The target is a 2Fe-2S ferredoxin-type domain-containing protein: MAKITYLHPNGTATVVDVQAPNTVMRGAKLNNIDGIEAQCGGSAQCGTCHVYVDEQSTVPLPPMDSVEDDVLYGTACPRRESSRLSCQLPVTEELDGLVVHLPEAQS

The starting binder is this nanobody, numbered sequentially rather than by an antibody scheme: EVQLLESGGGLVQPGGSLRLSCAASGFTFSEYIMSWVRQAPGKGPEWVSGIIPENDYPYYARSVEGRFTISRDNSKNTLYLQMNSLRAEDTAVYYCAKQKEEVTGNPEDGYDHRGQGTLVTVSS

Structure prediction before any mutation:
Amino acid sequence: MAKITYLHPNGTATVVDVQAPNTVMRGAKLNNIDGIEAQCGGSAQCGTCHVYVDEQSTVPLPPMDSVEDDVLYGTACPRRESSRLSCQLPVTEELDGLVVHLPEAQS
Amino acid sequence: EVQLLESGGGLVQPGGSLRLSCAASGFTFSEYIMSWVRQAPGKGPEWVSGIIPENDYPYYARSVEGRFTISRDNSKNTLYLQMNSLRAEDTAVYYCAKQKEEVTGNPEDGYDHRGQGTLVTVSS
């Protein structure tokens, strides 16, 4: 279980306890958080689960593979160094305290 | 019964600094996410910064990151915004805003209270 904070573009924040083996994407969907579409269901093919990891977050993240890297070039909002696909972030206790910004659009 | 009272606004030259304060009452201040939201003349509200209560985790809009610092003093029920390196585009009325206890699904109604605001004018 890890506490994940989803920051909406208007500055409101939703803090959720997400249980393994869910991903950050799945945590958002289970809690009806707007801003993650996940059109491909988390298979890392559509880019609609894009988030920006908050730059002050020190939580260690799983490494990005080449599939995620390629998909991030096609996201609706611009890719940044902080960009990840939230479906590629499986929740473990190591992710406790992770803060992500939801982009203004996913498609 | 919730009351939020902003202060510290004024006229400042570009590159200058101001510190805004927000006195809070009528709720358990230390338990809520608090934000600063600003509204420039003729524009809609723009979120500036927030602070998460559990570990006083600050978060910022990209337009102010590195220049503004949010903080709070729970013993005084007061929220602060230290604004440095001010620019003309920072001119706005600044509001202190209290987030609802739970914001899920639709964030449009995520703030349930804000004060009357304090005017910041950045002009040479």

All structures and effects on binding here are computed, reflecting a prediction model's assessment of the interface rather than any measurement.

Design 1 introduces p.Ile52Leu, p.Thr104Asn and p.Asn106Ser into the binder and is predicted to be neutral. In CDR2, leucine rests against target Thr5 as isoleucine does, while CDR3 positions 104 and 106 still only graze the target. Binder Tyr59 loses its packing against target Gly11, and binder Gly105 its backbone hydrogen bond to target Asn32. The starting sequence remains the parent.

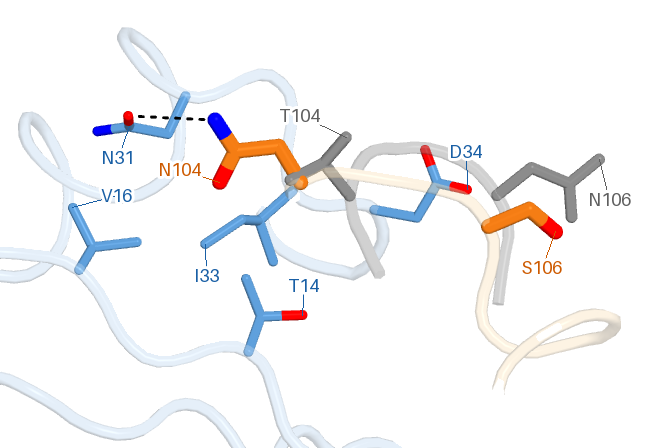
Binder substitutions p.Thr104Asn and p.Asn106Ser, with old side chains in gray, new ones in orange, and target residues including Thr14, Asn31 and Asp34 in blue. Throughout, dashed lines are the polar contacts of just the one model drawn; some don't hold up in repeat predictions, and the text doesn't count them.

Design 2 combines p.Tyr57Phe, p.Tyr59Ala and p.Gly105Ala, and predicted affinity falls sharply. No reliable pose emerges, so the parent's contacts are the only guide. There, CDR2 Tyr57 hydrogen-bonds to target Asp54 and the Ser57 backbone, while binder Tyr59 covers target Leu7 and bonds to the Gly11 backbone. Removing both hydroxyls and a ring plausibly undermines this patch.

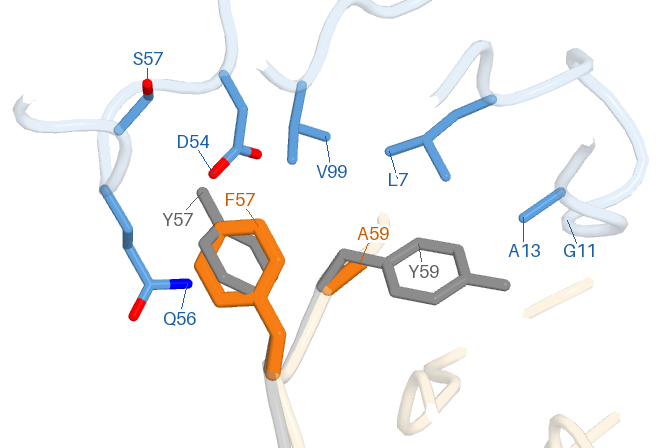
Substitutions p.Tyr57Phe and p.Tyr59Ala laid onto the parent's pose, near target Leu7, Gly11 and Asp54.

Design 3, with p.Pro58His, p.Tyr59Phe and p.Thr104Ser, is predicted to be strongly deleterious. The binder cannot be placed with confidence. In the parent, the backbone of CDR2 Pro58 hydrogen-bonds to target Gln56. Histidine may loosen that stretch of loop, and phenylalanine next door has no hydroxyl to offer target Gly11.

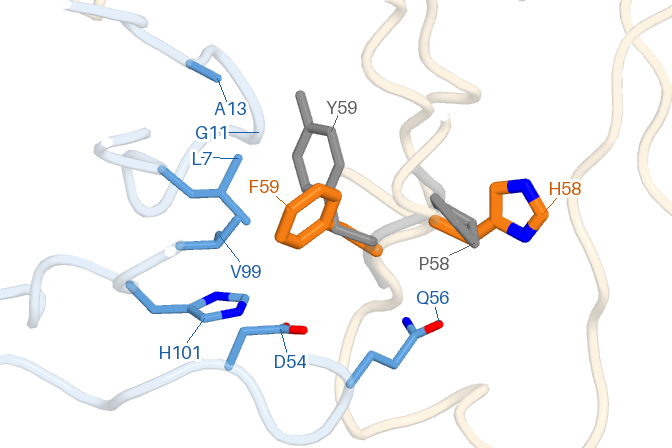
Substitutions p.Tyr59Phe and p.Pro58His beside target Leu7, Gly11 and Gln56.

Design 4 carries p.Glu102Tyr, p.Val103Thr and p.Pro107Asp in CDR3 and is predicted to be harmless, leaving the parent unchanged. Position 102 makes no lasting contact either way. Positions 103 and 107 keep their hydrogen bonds to target Thr14 and Asn10, probably because these use the binder's backbone. Proline's packing against target His8 and binder Gly105's bond to target Asn32 disappear. New contacts may compensate, notably a backbone hydrogen bond between binder Thr104 and target Asp34.

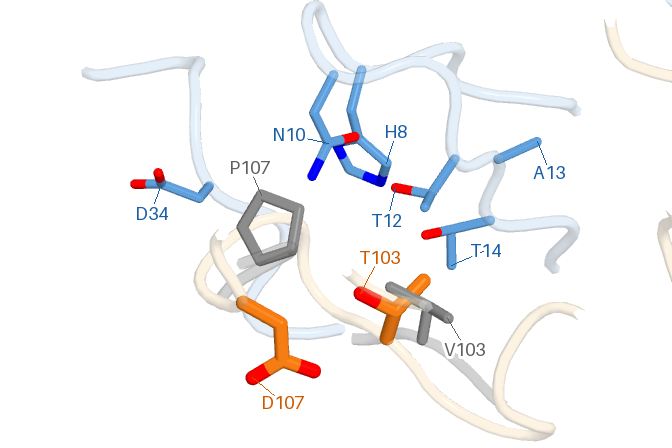
Substitutions p.Val103Thr and p.Pro107Asp with target His8, Asn10 and Thr14.

With p.Tyr59Gln, p.Gly105His and p.Tyr111His in design 5, the modelled interaction gets much weaker. There is no dependable complex to inspect. Glutamine lacks the flat surface that binder Tyr59 lays on target Leu7. In CDR3, histidine may be too short to replace Tyr111, which leans on target Thr12 and hydrogen-bonds to the Asn10 backbone.

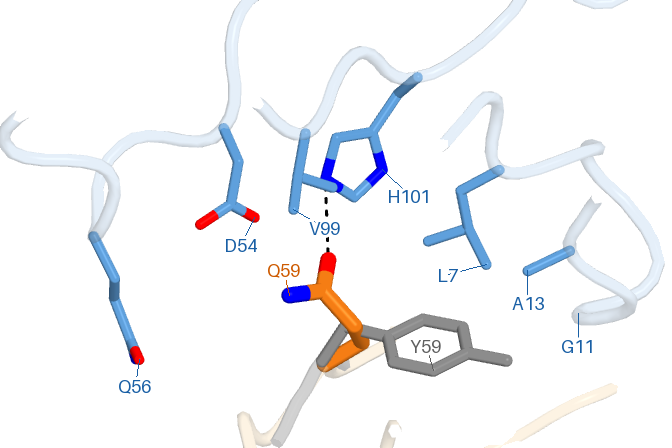
Substitution p.Tyr59Gln near target Leu7, Gly11 and Ala13.

Design 6 brings together p.Thr104Asn, p.Asn106Ser and p.Pro107Asp and is predicted to strengthen binding. Position 104 goes from glancing contact to hydrogen bonds with the backbones of target Asn32 and Asp34, and binder Ser106 settles against that aspartate. Binder Gly105 lets go of target Asn32, and position 107 gives up target His8 and only brushes Asn10. Each substitution has already appeared in a neutral design, so the benefit seems to depend on the combination. This becomes the parent.

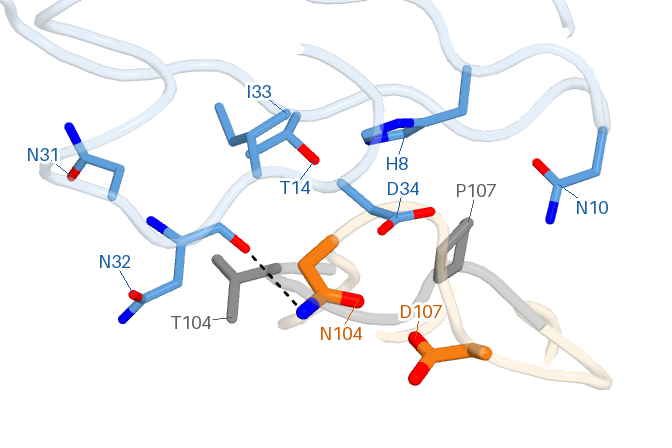
Substitutions p.Thr104Asn and p.Pro107Asp alongside target Asn10, Asn32 and Asp34.

Design 7 adds p.Glu54Thr, p.Tyr57Met and p.Gln99Arg and is predicted to be very harmful. Its placement is uncertain. In the parent, binder Glu54 lies against target Lys3, and CDR3 Gln99 sits on target Thr12 while bonding to the Ala13 backbone. Threonine removes a complementary charge, arginine may be too long for glutamine's spot, and methionine cannot reproduce tyrosine's hydrogen bond to target Asp54.

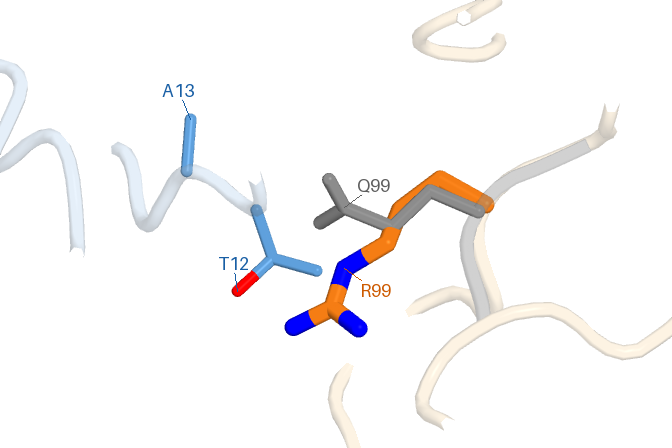
Substitution p.Gln99Arg superimposed on the parent's pose, by target Thr12 and Ala13.

In design 8, p.Ile52Val, p.Glu54Trp and p.Tyr59Glu are predicted to weaken binding greatly. Again, no trustworthy pose is available. Valine may fall short of target Thr5, tryptophan adds bulk by target Lys3, and glutamate would put a charge against hydrophobic target Leu7.

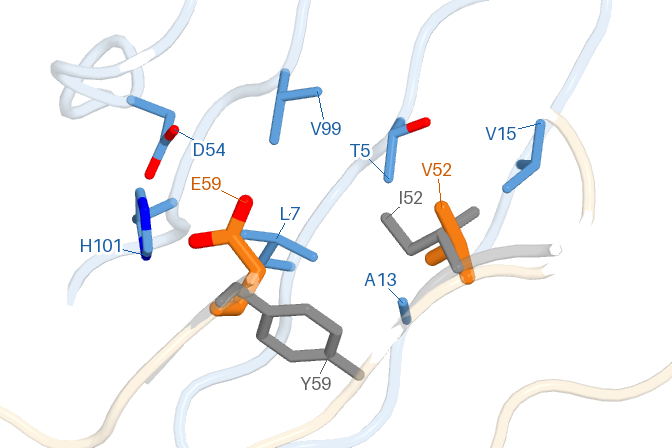
Substitutions p.Tyr59Glu and p.Ile52Val laid onto the parent's pose, near target Thr5 and Leu7.

Design 9 makes p.Ile33Thr, p.Ile52Leu and p.Tyr111Phe, and predicted affinity rises. CDR1 position 33 stops packing against target Ala13, while positions 52 and 111 stay on target Thr5 and Thr12, respectively. Binder Tyr111 makes no hydrogen bond to the target in design 6, so its hydroxyl may be dispensable there. Binder Val103 now also meets target Thr12, but the contacts do not clearly explain the gain. All three substitutions carry forward.

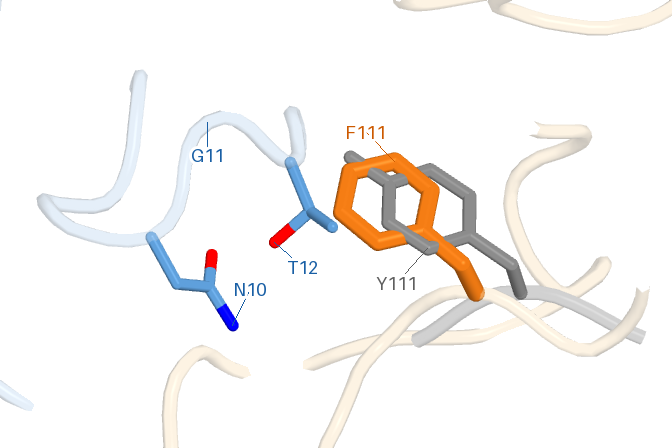
Substitution p.Tyr111Phe with target Asn10, Gly11 and Thr12.

For design 10, with p.Asp56Asn, p.Asn104Thr and p.Gly110Ala, predicted affinity falls steeply. Position 56 stays out of steady contact, but position 104 loses its hydrogen bonds to target Asn32 and Asp34. Binder Ala110 takes over Phe111's contact with target Thr12. Threonine at 104 can bond to target Asp34, as in design 4, so a loop shift caused by alanine's added methyl is one possible explanation. Design 9 remains the parent.

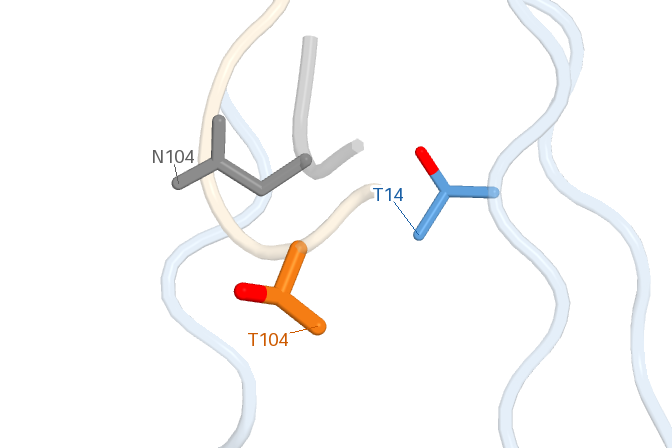
Substitution p.Asn104Thr near target Thr14, with the parent laid onto the new pose.

Design 11 applies p.Asn104Thr, p.Ser106Asn and p.Phe111Tyr, and the modelled interaction gets stronger. Binder Thr104 drops the bond to target Asn32 but keeps the backbone bond to Asp34. Where serine only skims target Asp34, binder Asn106 nestles against target Pro9 and Asn10, hydrogen-bonding to the latter's side chain and backbone. The restored tyrosine hydroxyl reaches the backbones of target Asn10 and Thr12. All three are starting residues, apparently better placed now that positions 33, 52 and 107 have changed. This is the new parent.

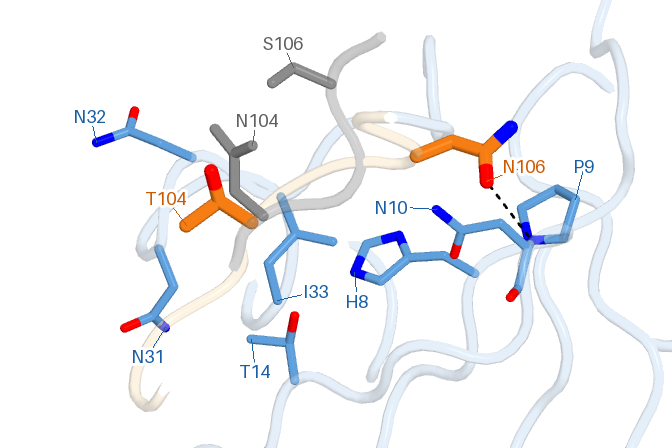
Substitutions p.Asn104Thr and p.Ser106Asn beside target Pro9, Asn10 and Asn32.

Design 12 introduces p.Leu52Gln, p.Gly105His and p.Asp107Ser and is predicted to be highly deleterious. Polar glutamine scarcely reaches target Thr5, histidine only brushes target Asn31 to Ile33, and position 107 loses the parent's backbone bond to target Asn10. The hydrogen bonds from binder Tyr59 to target Gly11 and from binder Thr104 to target Asp34 also vanish, suggesting that the whole binder shifts.

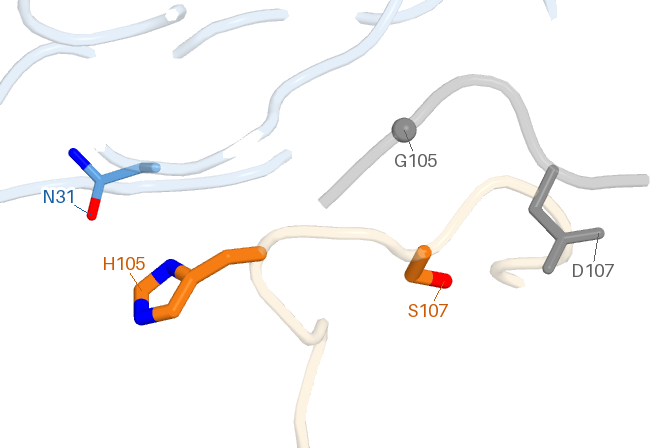
Substitutions p.Gly105His and p.Asp107Ser with target Asn31, the parent superimposed on the new pose.

Design 13, carrying p.Thr33Val, p.Asn106Pro and p.Tyr111Phe, is predicted to weaken binding. Position 33 remains marginal. Proline still lies against target Pro9 and Asn10, and phenylalanine against target Thr12, but both positions lose their hydrogen bonds. Packing alone seems a poorer match for this polar stretch.

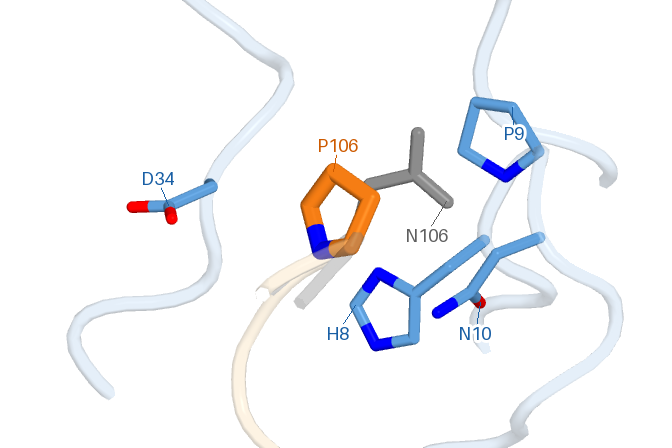
Substitution p.Asn106Pro near target His8, Pro9 and Asn10.

In design 14, p.Leu52Ser, p.Thr104His and p.Glu108Gln make the modelled interaction far weaker. Small, polar serine leaves target Thr5, position 104 loses its backbone bond to target Asp34, and position 108 stays peripheral. Binder Tyr57 and Tyr59 also lose their hydrogen bonds to the target backbone, so the disturbance appears to spread beyond the substituted sites.

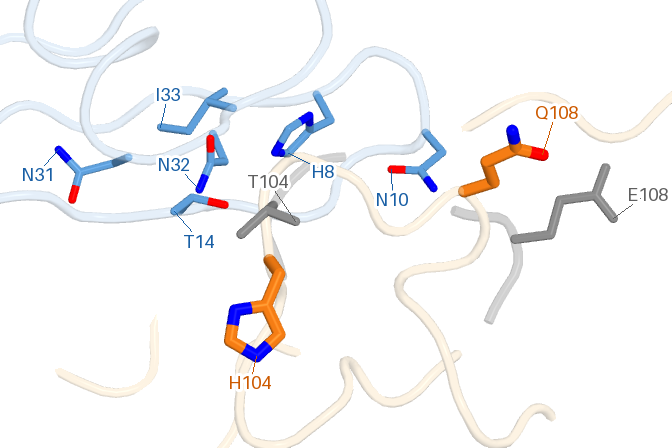
Substitutions p.Thr104His and p.Glu108Gln alongside target Asn10, Thr14 and Asn32.

Design 15 combines p.Tyr59Val, p.Thr104Tyr and p.Asn106Leu and is predicted to be harmful. Valine still touches target Leu7 but gives up Gly11. Binder Tyr104 retains the backbone bond to target Asp34 and adds packing against Thr14. Leucine contacts target His8 and Pro9 without asparagine's bonds to Asn10, and binder Leu52 slips off target Thr5. The lost contacts probably outweigh the new packing.

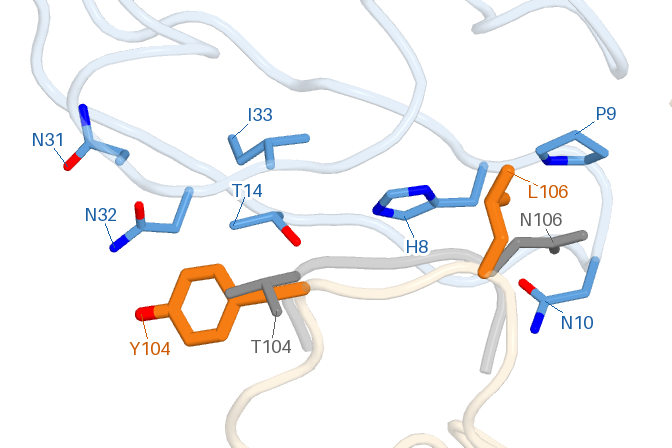
Substitutions p.Asn106Leu and p.Thr104Tyr with target His8, Pro9 and Thr14.

Design 16 carries p.Ser35Gln, p.Gln99Met and p.Gly105Leu, and predicted affinity falls a long way. No convincing pose is found. Methionine lacks the amide that presumably links binder Gln99 to the target Ala13 backbone. The parent's Ser35 and Gly105 only graze the target, but larger residues might crowd the interface or distort the binder.

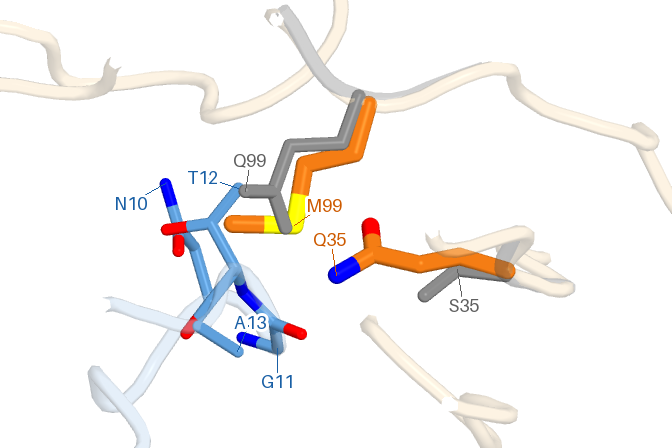
Substitutions p.Gln99Met and p.Ser35Gln laid onto the parent's pose, by target Gly11, Thr12 and Ala13.

The best overall is design 11: EVQLLESGGGLVQPGGSLRLSCAASGFTFSEYTMSWVRQAPGKGPEWVSGILPENDYPYYARSVEGRFTISRDNSKNTLYLQMNSLRAEDTAVYYCAKQKEEVTGNDEDGYDHRGQGTLVTVSS

It differs from the start only by p.Ile33Thr, p.Ile52Leu and p.Pro107Asp. Its predicted binding is far stronger, although the modelled interface is only moderately confident.

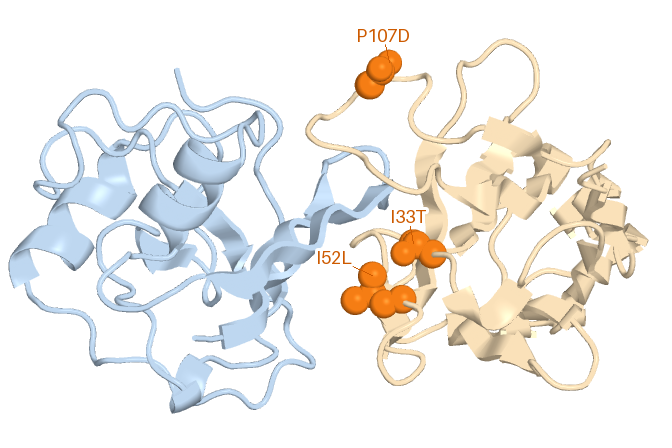
The final complex, with the target pale blue, the binder pale orange and side chains that differ from the start as orange spheres.

Because substitutions always come in groups, what this target wants at each position is an inference. In CDR2, the predictions favor leucine or isoleucine at 52 against target Thr5, and tyrosines at 57 and 59 flanking Pro58. Their rings cover target Val99 and Leu7 while their hydroxyls reach target Asp54 and Gly11.

In CDR3, they favor hydrogen-bonding side chains along target Pro9 to Ala13, namely Gln99 and, in the final loop arrangement, Asn106 and Tyr111. The backbones of binder Val103, Thr104 and Asp107 engage target Thr14, Asp34 and Asn10, respectively, so loop shape probably matters as much as side-chain identity.

The predictions argue against polar residues at 52, purely hydrophobic ones at 106, and breaking the backbone bond to target Asp34 once it has formed. They also favor leaving binder Tyr57, Tyr59, Gln99 and Gly105 alone, since every design that replaces one of them is predicted to bind more weakly.